# A nanobody against an Amycolatopsis winged helix-turn-helix protein

The starting design was a 119-residue nanobody (VHH) directed at a winged helix-turn-helix protein from Amycolatopsis, possibly a single domain of it.

Starting design: QVQLVESGGGLVQAGGSLRLSCTASGRLDDNYILAWFRQAPGKEREFLATVLVRNDRAYYMDSVKGRFTISRDKGKNTVYLQMDSLKPEDTAVYYCTAHNLRSRYEYYWGQGTQVTVSS

Target: MQITITPPLAPEDRLFLEDAAEGGALAHRARIVLLAAEGMAVKDIVTTLGVSKPTVILWRKRYAAEGIAGLADRPKPGRPRRVRPVVP

Here is the predicted structure of the unmutated complex.
Amino acid sequence: MQITITPPLAPEDRLFLEDAAEGGALAHRARIVLLAAEGMAVKDIVTTLGVSKPTVILWRKRYAAEGIAGLADRPKPGRPRRVRPVVP
Amino acid sequence: QVQLVESGGGLVQAGGSLRLSCTASGRLDDNYILAWFRQAPGKEREFLATVLVRNDRAYYMDSVKGRFTISRDKGKNTVYLQMDSLKPEDTAVYYCTAHNLRSRYEYYWGQGTQVTVSS
């Protein structure tokens, strides 16, 4: 049995990911997350998108850890926090 | 830093309408995603609708599609939820949220506003 880590897709993130997947700098990252949320295995994402296996693993892990913010290109802002997302 | 303040909740009869407002105290650049959630007593929080600051595209959950409309006023830094054809099951505390693509630390919630729909 093969167990994969598939981050659940937050429903509030879906519109952003679908919009980003249409094209632009974040398109491959968004497509990776969307395919993973549909249950596609890493190897199939690699062949479907023409990206490397380390790339697929990276962006899945970034989304699972940081949500949408994990998909951006950024220098670290220097203000670490442990809360994401926060429910009042 | 972004602070969110909801308003416009109240008591309304079934079939009625309300418009909720959420005003942000900080700048909302194109990296922000705005959303409305609700939570009824004893239930889990429910996502309702979202809008992208970048292009004002909106998405709705099926439970509210056709009855609720999310919109923005860029000049007033405000997001709205127009709620029509209200039902008693819409009774809940309604929350707006803002989160920033560029920072896992910039996910903000309002304090909520109560909506009560009487039968």
């Amino acid at each position: 049995m093969q167990i994969t880590i598939t981050p659940p897709l937050a429903p509030e993130d879906r519109l952003f990911l679908e919009d980003a997947a249409e094209g632009g700098a974040l398109a491959h990252r968004a497509r990776i997350v969307l395919l993973a949320a549909e249950g596609m295995a890493v190897k199939d994402i690699v062949t479907t998108l023409g990206v490397s296996k380390p790339t697929v693993i990276l962006w899945r892990k970034r989304y699972a850890a940081e949500g949408i913010a994990g998909l951006a290109d950024r220098p670290k802002p220097g203000r670490p926090r442990r809360v994401r997302p926060v429910v009042p | 830093q972004v602070q969110l303040v909801e308003s416009g909740g109240g008591l309304v009869q079934a079939g009625g309408s309300l418009r909720l407002s959420c005003t942000a105290s900080g700048r909302l650049d194109d990296n922000y995603i705005l959303a409305w959630f609700r939570q009824a007593p004893g239930k889990e929080r429910e996502f309702l609708a979202t809008v992208l600051v970048r292009n004002d595209r909106a998405y709705y959950m099926d439970s509210v599609k056709g009855r609720f409309t999310i919109s923005r006023d860029k000049g007033k830094n405000t997001v709205y939820l127009q709620m029509d054809s209200l039902k008693p099951e819409d009774t809940a505390v309604y929350y707006c949220t803002a989160h920033n693509l560029r920072s896992r630390y910039e996910y903000y919630w309002g304090q909520g506003t109560q909506v009560t729909v009487s039968s």

All structures and binding outcomes here were computed, and none was measured. Numbering runs sequentially along each chain and follows no antibody scheme.

The nanobody sat mainly against the target helix carrying P11 to E22. Its framework residues F37 and F47 lay against E12, while T50, L52, R57 and Y59 of CDR2 surrounded L15. Binder R54, N55 and R57 made polar contacts with D19, and R57 also reached E22. Binder I33 in CDR1 and L101 in CDR3 covered F16 and I68. Elsewhere in CDR3, H99 and Y107 hydrogen-bonded to target D13 and E12 respectively, and R104 paired with E66.

Each mutant was made from, and compared with, the best design so far, called the template.

## The loops around target E12, L15 and F16

The mutant combining H99N and Y105D underperformed the starting design in silico. Binder H99 had hydrogen-bonded to target D13, while Y105 had no lasting partner. The mutant could not be placed reliably, so its contacts were unknown. The shorter asparagine may have missed D13, but neither substitution was tested alone.

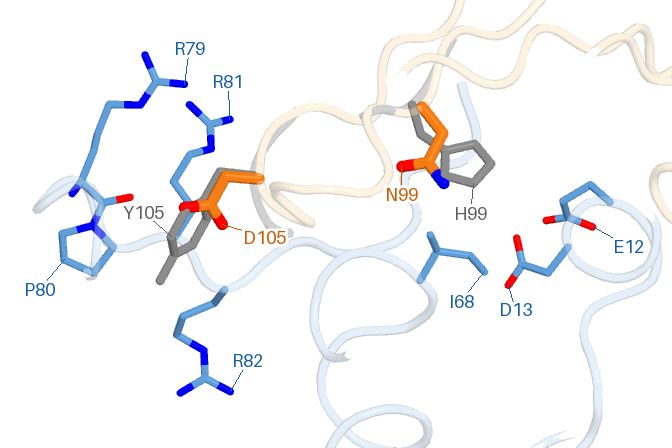
H99N and Y105D laid onto the earlier pose near target E12, D13 and I68, with old side chains gray, new ones orange and target residues blue. The close-ups each come from a single predicted structure, whose polar contacts are dashed; the text goes by what most predictions agree on, which may be fewer bonds.

With Y107R alone, predicted affinity decreased. The tyrosine had donated a hydrogen bond to target E12. Arginine can in principle pair with a glutamate, but no dependable binding geometry emerged on this template.

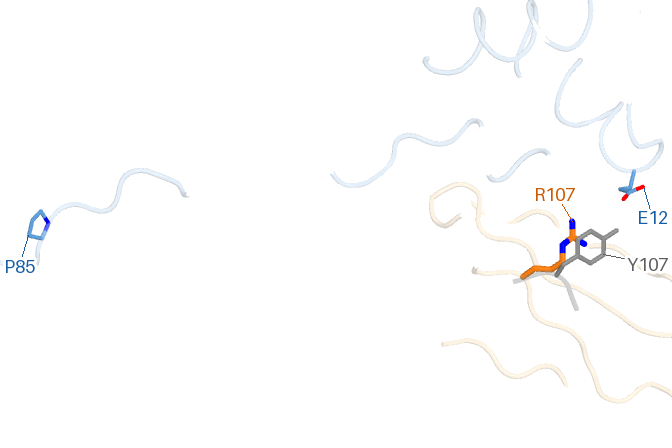
Y107R with target E12 and P85.

Together, I33V and L52I were predicted to destabilize the complex. Binder I33 had rested on target F16 and I68, and L52 on L15, F16 and D19. The mutant's position was uncertain. Both substitutions kept the hydrophobic character, which suggested that length or branching mattered at one or both sites.

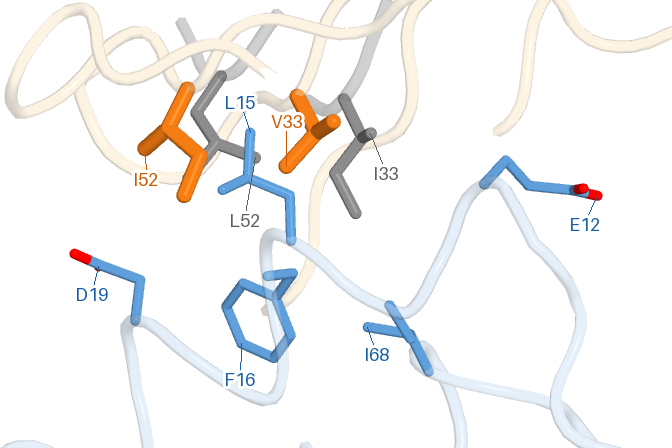
I33V and L52I with target L15, F16, D19 and I68.

Pairing H99N with Y105G decreased predicted affinity. The histidine that bonded to target D13 was again removed, and no clear pose resulted. Both H99N mutants had also lost the tyrosine at 105, so the cause could not be assigned to either position.

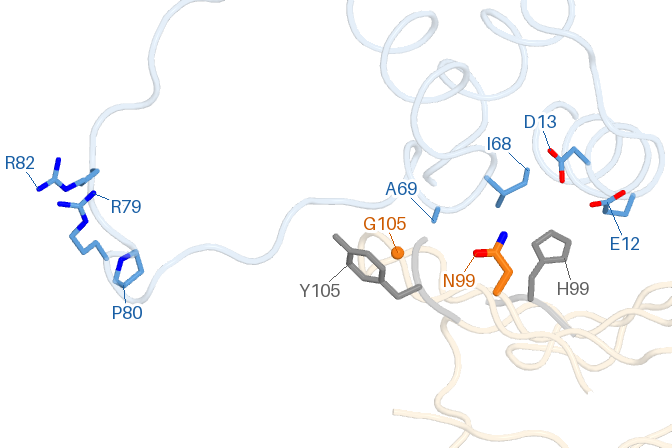
H99N and Y105G with target E12, D13, I68 and A69.

The T50Y and E106D mutant underperformed in silico. Binder T50 had sat against target L15, whereas E106 in CDR3 had no consistent contact. A tyrosine may have been too bulky beside L15, though there was no trustworthy pose to confirm this.

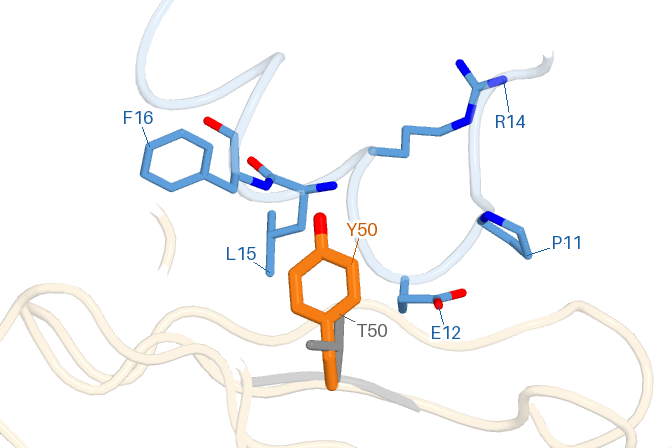
T50Y laid onto the earlier pose, with target P11, E12, L15 and F16.

## CDR3 and the target's loops

S103P, in CDR3, greatly increased predicted affinity, and this mutant became the template. The serine had only grazed target A69, and the proline only grazed D73, so direct contact explained little. The pose shifted, however, bringing binder R102 against target A25 and L26, and Y105 against A69. Binder R104 gave up its packing and salt bridge with E66 but also escaped the like charge of target R74. Proline restricts the backbone and may have favored a loop shape that fitted this surface.

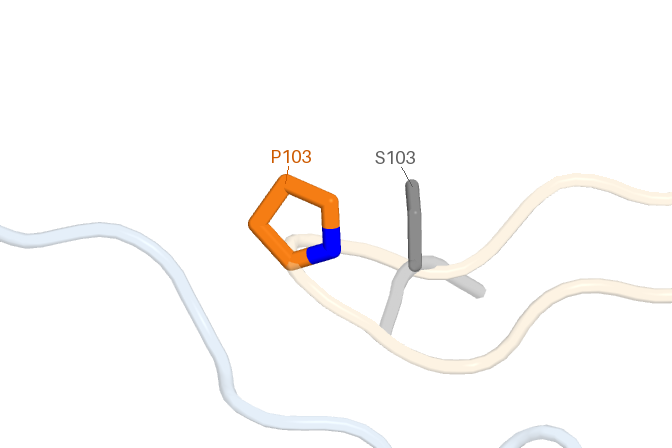
S103P, with the old binder laid onto the new pose and no target residue near enough to draw.

## CDR2 along the helix, with CDR1 and CDR3

Y59N, in CDR2, was predicted to destabilize the complex severely. The tyrosine had lain against target L15, and the mutant found no convincing placement. A small polar amide probably could not cover the leucine as the ring had.

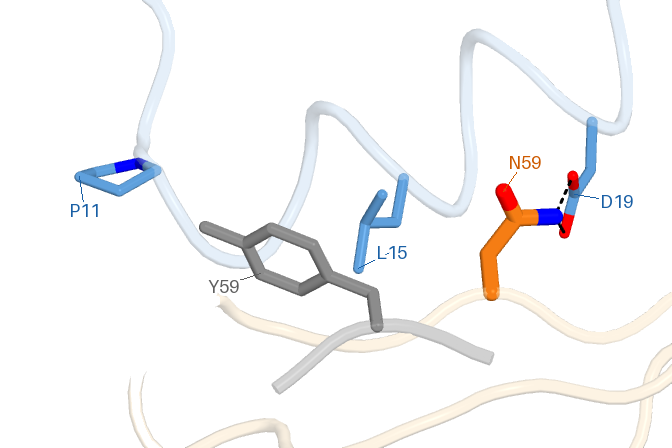
Y59N with target P11, L15 and D19.

Predicted affinity decreased sharply with R57Q and R102N. Binder Q57 still touched target L15 but lacked the arginine's salt bridges to D19 and E22, and N102 lost hold of A25 and L26. A new contact between binder Y59 and target P11 did not compensate. Either the lost charge pairing or the lost loop contact could have been responsible.

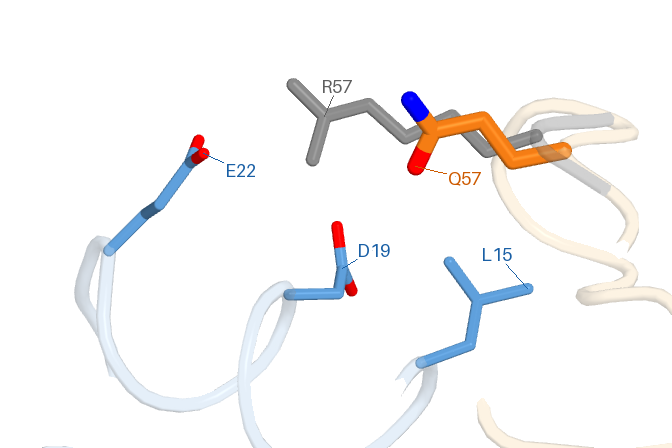
R57Q with target L15, D19 and E22.

On its own, R102I underperformed the template in silico. Isoleucine kept the contact with target L26 but not with A25, and binder L52 came away from target F16. A short, branched side chain seemed to suit this loop less well than a long, flexible one.

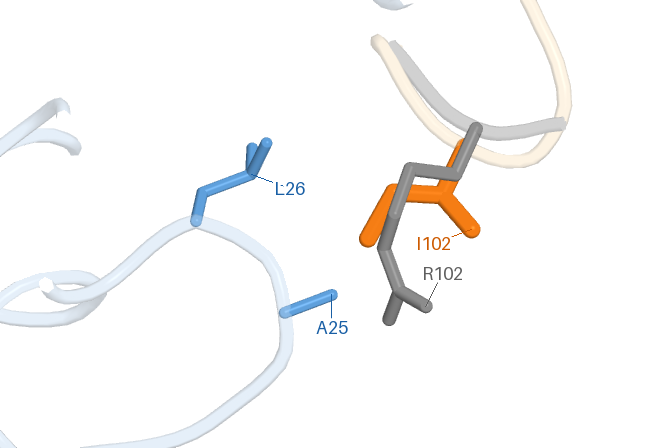
R102I with target A25 and L26.

Combining I33A with R54S caused a large decrease in predicted affinity. Binder A33 still met target F16, but S54 only brushed D19, where the arginine had formed a salt bridge. That was the more visible loss, although the smaller side chain at 33 may also have contributed.

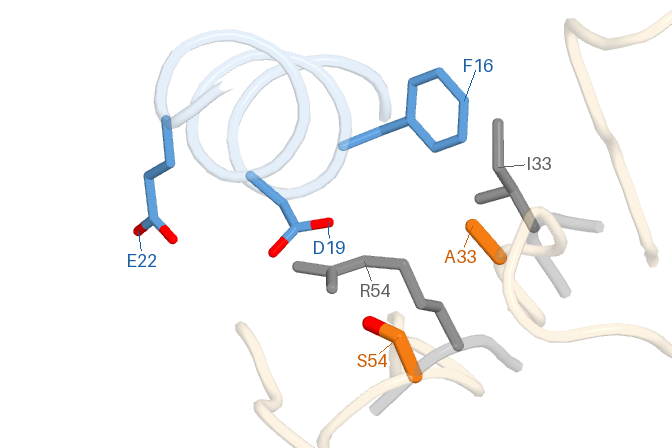
I33A and R54S with target F16, D19 and E22.

The CDR2 mutant with A58T and Y59R outperformed the template in silico, and both substitutions were carried forward. Position 58 stayed at the fringe of target L15. R59 preserved the tyrosine's contact with L15, lay along target R14 despite their like charges, and hydrogen-bonded to the backbone of P11. Arginine's long aliphatic stem plausibly supplied the coverage that asparagine lacked, but its effect was not separated from that of A58T.

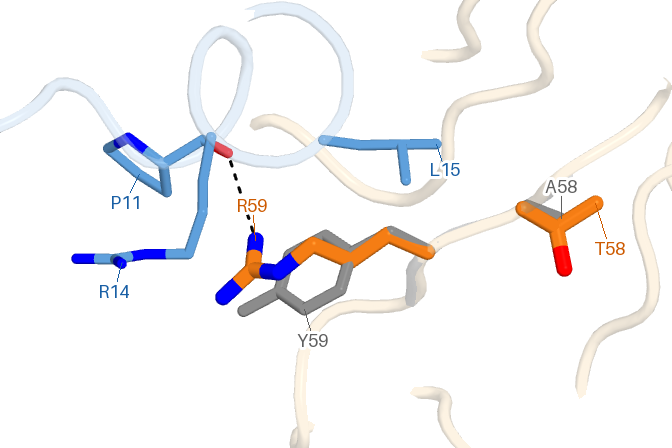
A58T and Y59R with target P11, R14 and L15.

## CDR3 between target E12 and D73

With R102Q and Y107R, predicted affinity increased, and the pair joined the template. In the preceding template, binder R102 had touched target A25 and L26 and also formed a salt bridge with D73; glutamine retained only L26. Binder Y107 had by then no stable contact, whereas R107 formed a salt bridge with target E12. Y107R had been unfavorable in the starting design, where it removed a hydrogen bond. The shifted pose may have made it useful here, though R102Q could share the credit.

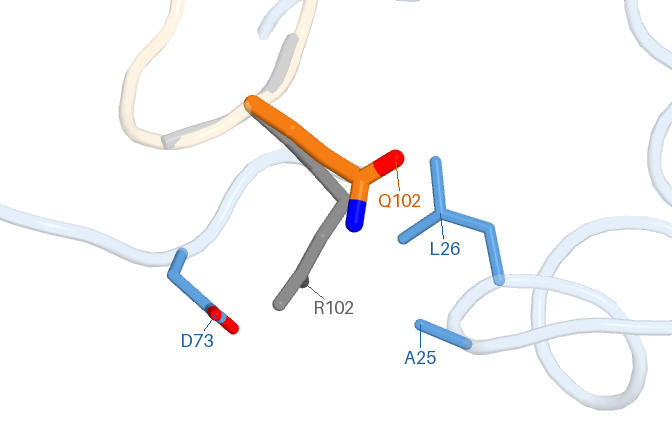
R102Q with target A25, L26 and D73.

E106P was predicted to destabilize the complex. Neither side chain at 106 engaged the target steadily, but binder L101 lost its contacts with target L26, L71 and A72, while H99 settled against I68. This proline probably acted through the backbone, drawing L101 away from its hydrophobic partners.

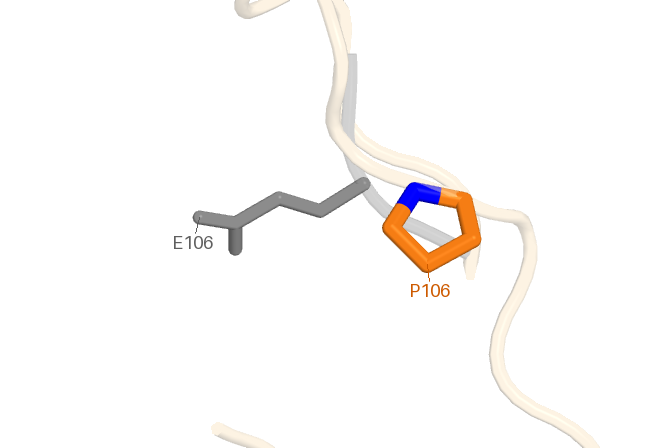
E106P, with the old binder laid onto the new pose and no target residue close enough to show.

The mutant carrying T50S and R104F underperformed in silico. Binder R104 had only skimmed target A72, D73 and P75, and phenylalanine made fuller contact along D73, R74 and P75. In CDR2, however, S50 scarcely reached target L15, R57 lost L15, and L52 lost F16. The looser fit on the helix apparently outweighed the added loop contact.

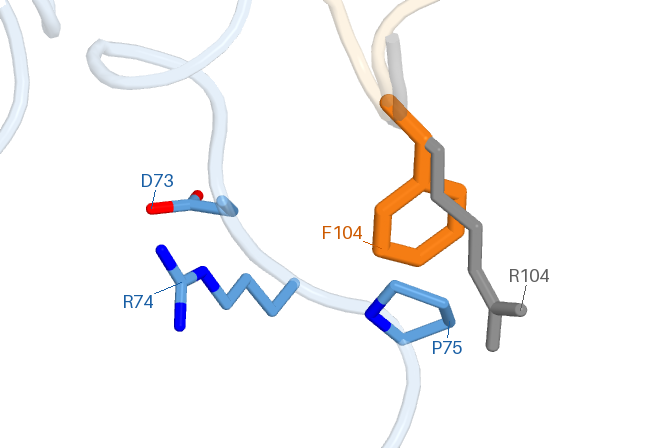
R104F with target D73, R74 and P75.

## The patch from target P11 to F16

I33A with H99R strongly decreased predicted affinity. Binder H99 had been in marginal contact with target I68, whereas R99 lay against E12 and formed a salt bridge with D13. The pose shifted, and position 33 moved from target F16 to E12. Binder A35 and L101 also met E12, and R57 leaned on D19, but framework F37 and F47 lost E12 and M61 lost P11. The new salt bridge thus seemed a poor exchange for the original seating.

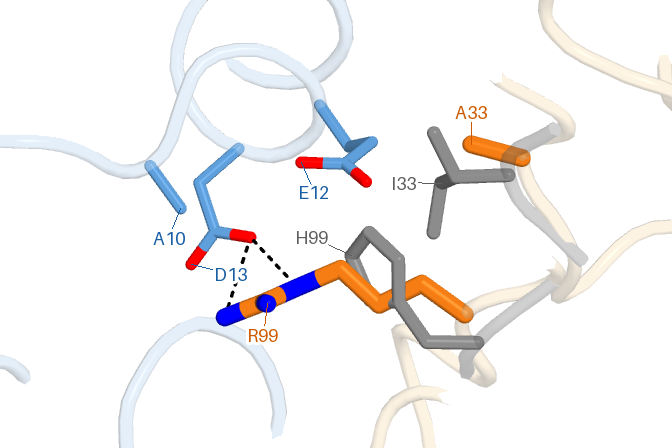
I33A and H99R, with the old binder laid onto the new pose beside target A10, E12 and D13.

T50K was predicted to destabilize the complex greatly. The threonine had nestled against target L15, and the lysine mutant could not be positioned with confidence. A long, charged side chain was probably hard to accommodate against that leucine.

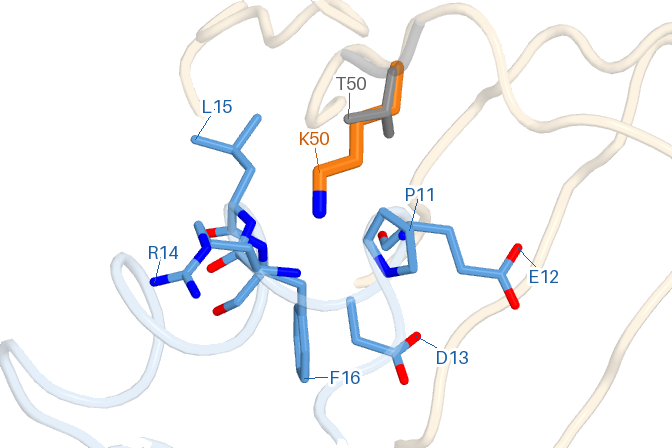
T50K laid onto the earlier pose, with target E12, R14, L15 and F16.

## The whole interface

The best design carried A58T, Y59R, R102Q, S103P and Y107R. It far outperformed the starting design in silico, and its interface was predicted with confidence.

Final design: QVQLVESGGGLVQAGGSLRLSCTASGRLDDNYILAWFRQAPGKEREFLATVLVRNDRTRYMDSVKGRFTISRDKGKNTVYLQMDSLKPEDTAVYYCTAHNLQPRYERYWGQGTQVTVSS

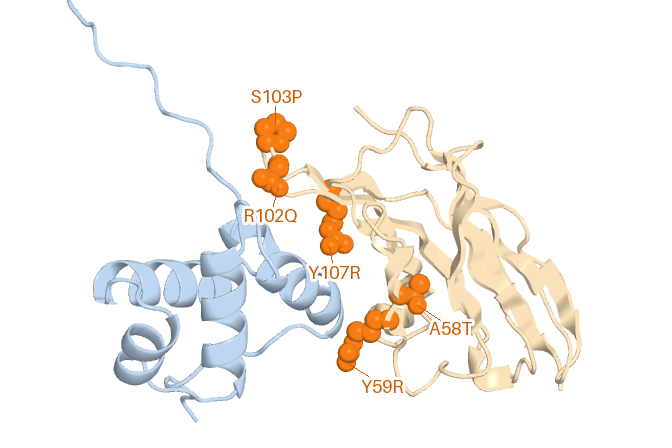
The final complex, with the target pale blue, the binder pale orange and side chains that differ from the start as orange spheres.

The predictions favored a binder that covered the target's hydrophobic L15 and F16 and met the surrounding acids with arginines. Binder I33, T50 and L52 provided the close fit, with a long side chain at 59 also covering L15. R54 and R57 paired with target D19, supported by a hydrogen bond from N55, and R57 also paired with E22. In the final pose, R107 paired with E12, while framework F37, F47 and M61 held the patch formed by P11 and E12.

In CDR3, the predictions favored proline at 103, with L101 seated among target F16, L26, I68, L71 and A72. Arginine or glutamine at 102 reached L26, and Y105 rested on A69.

They disfavored lysine at 50, asparagine at 59, isoleucine at 102 and proline at 106. Paired substitutions argued, less directly, against resizing T50, trimming I33, replacing H99 or removing the arginines facing D19. New contacts were not favored when they came at the expense of the existing fit along the target helix.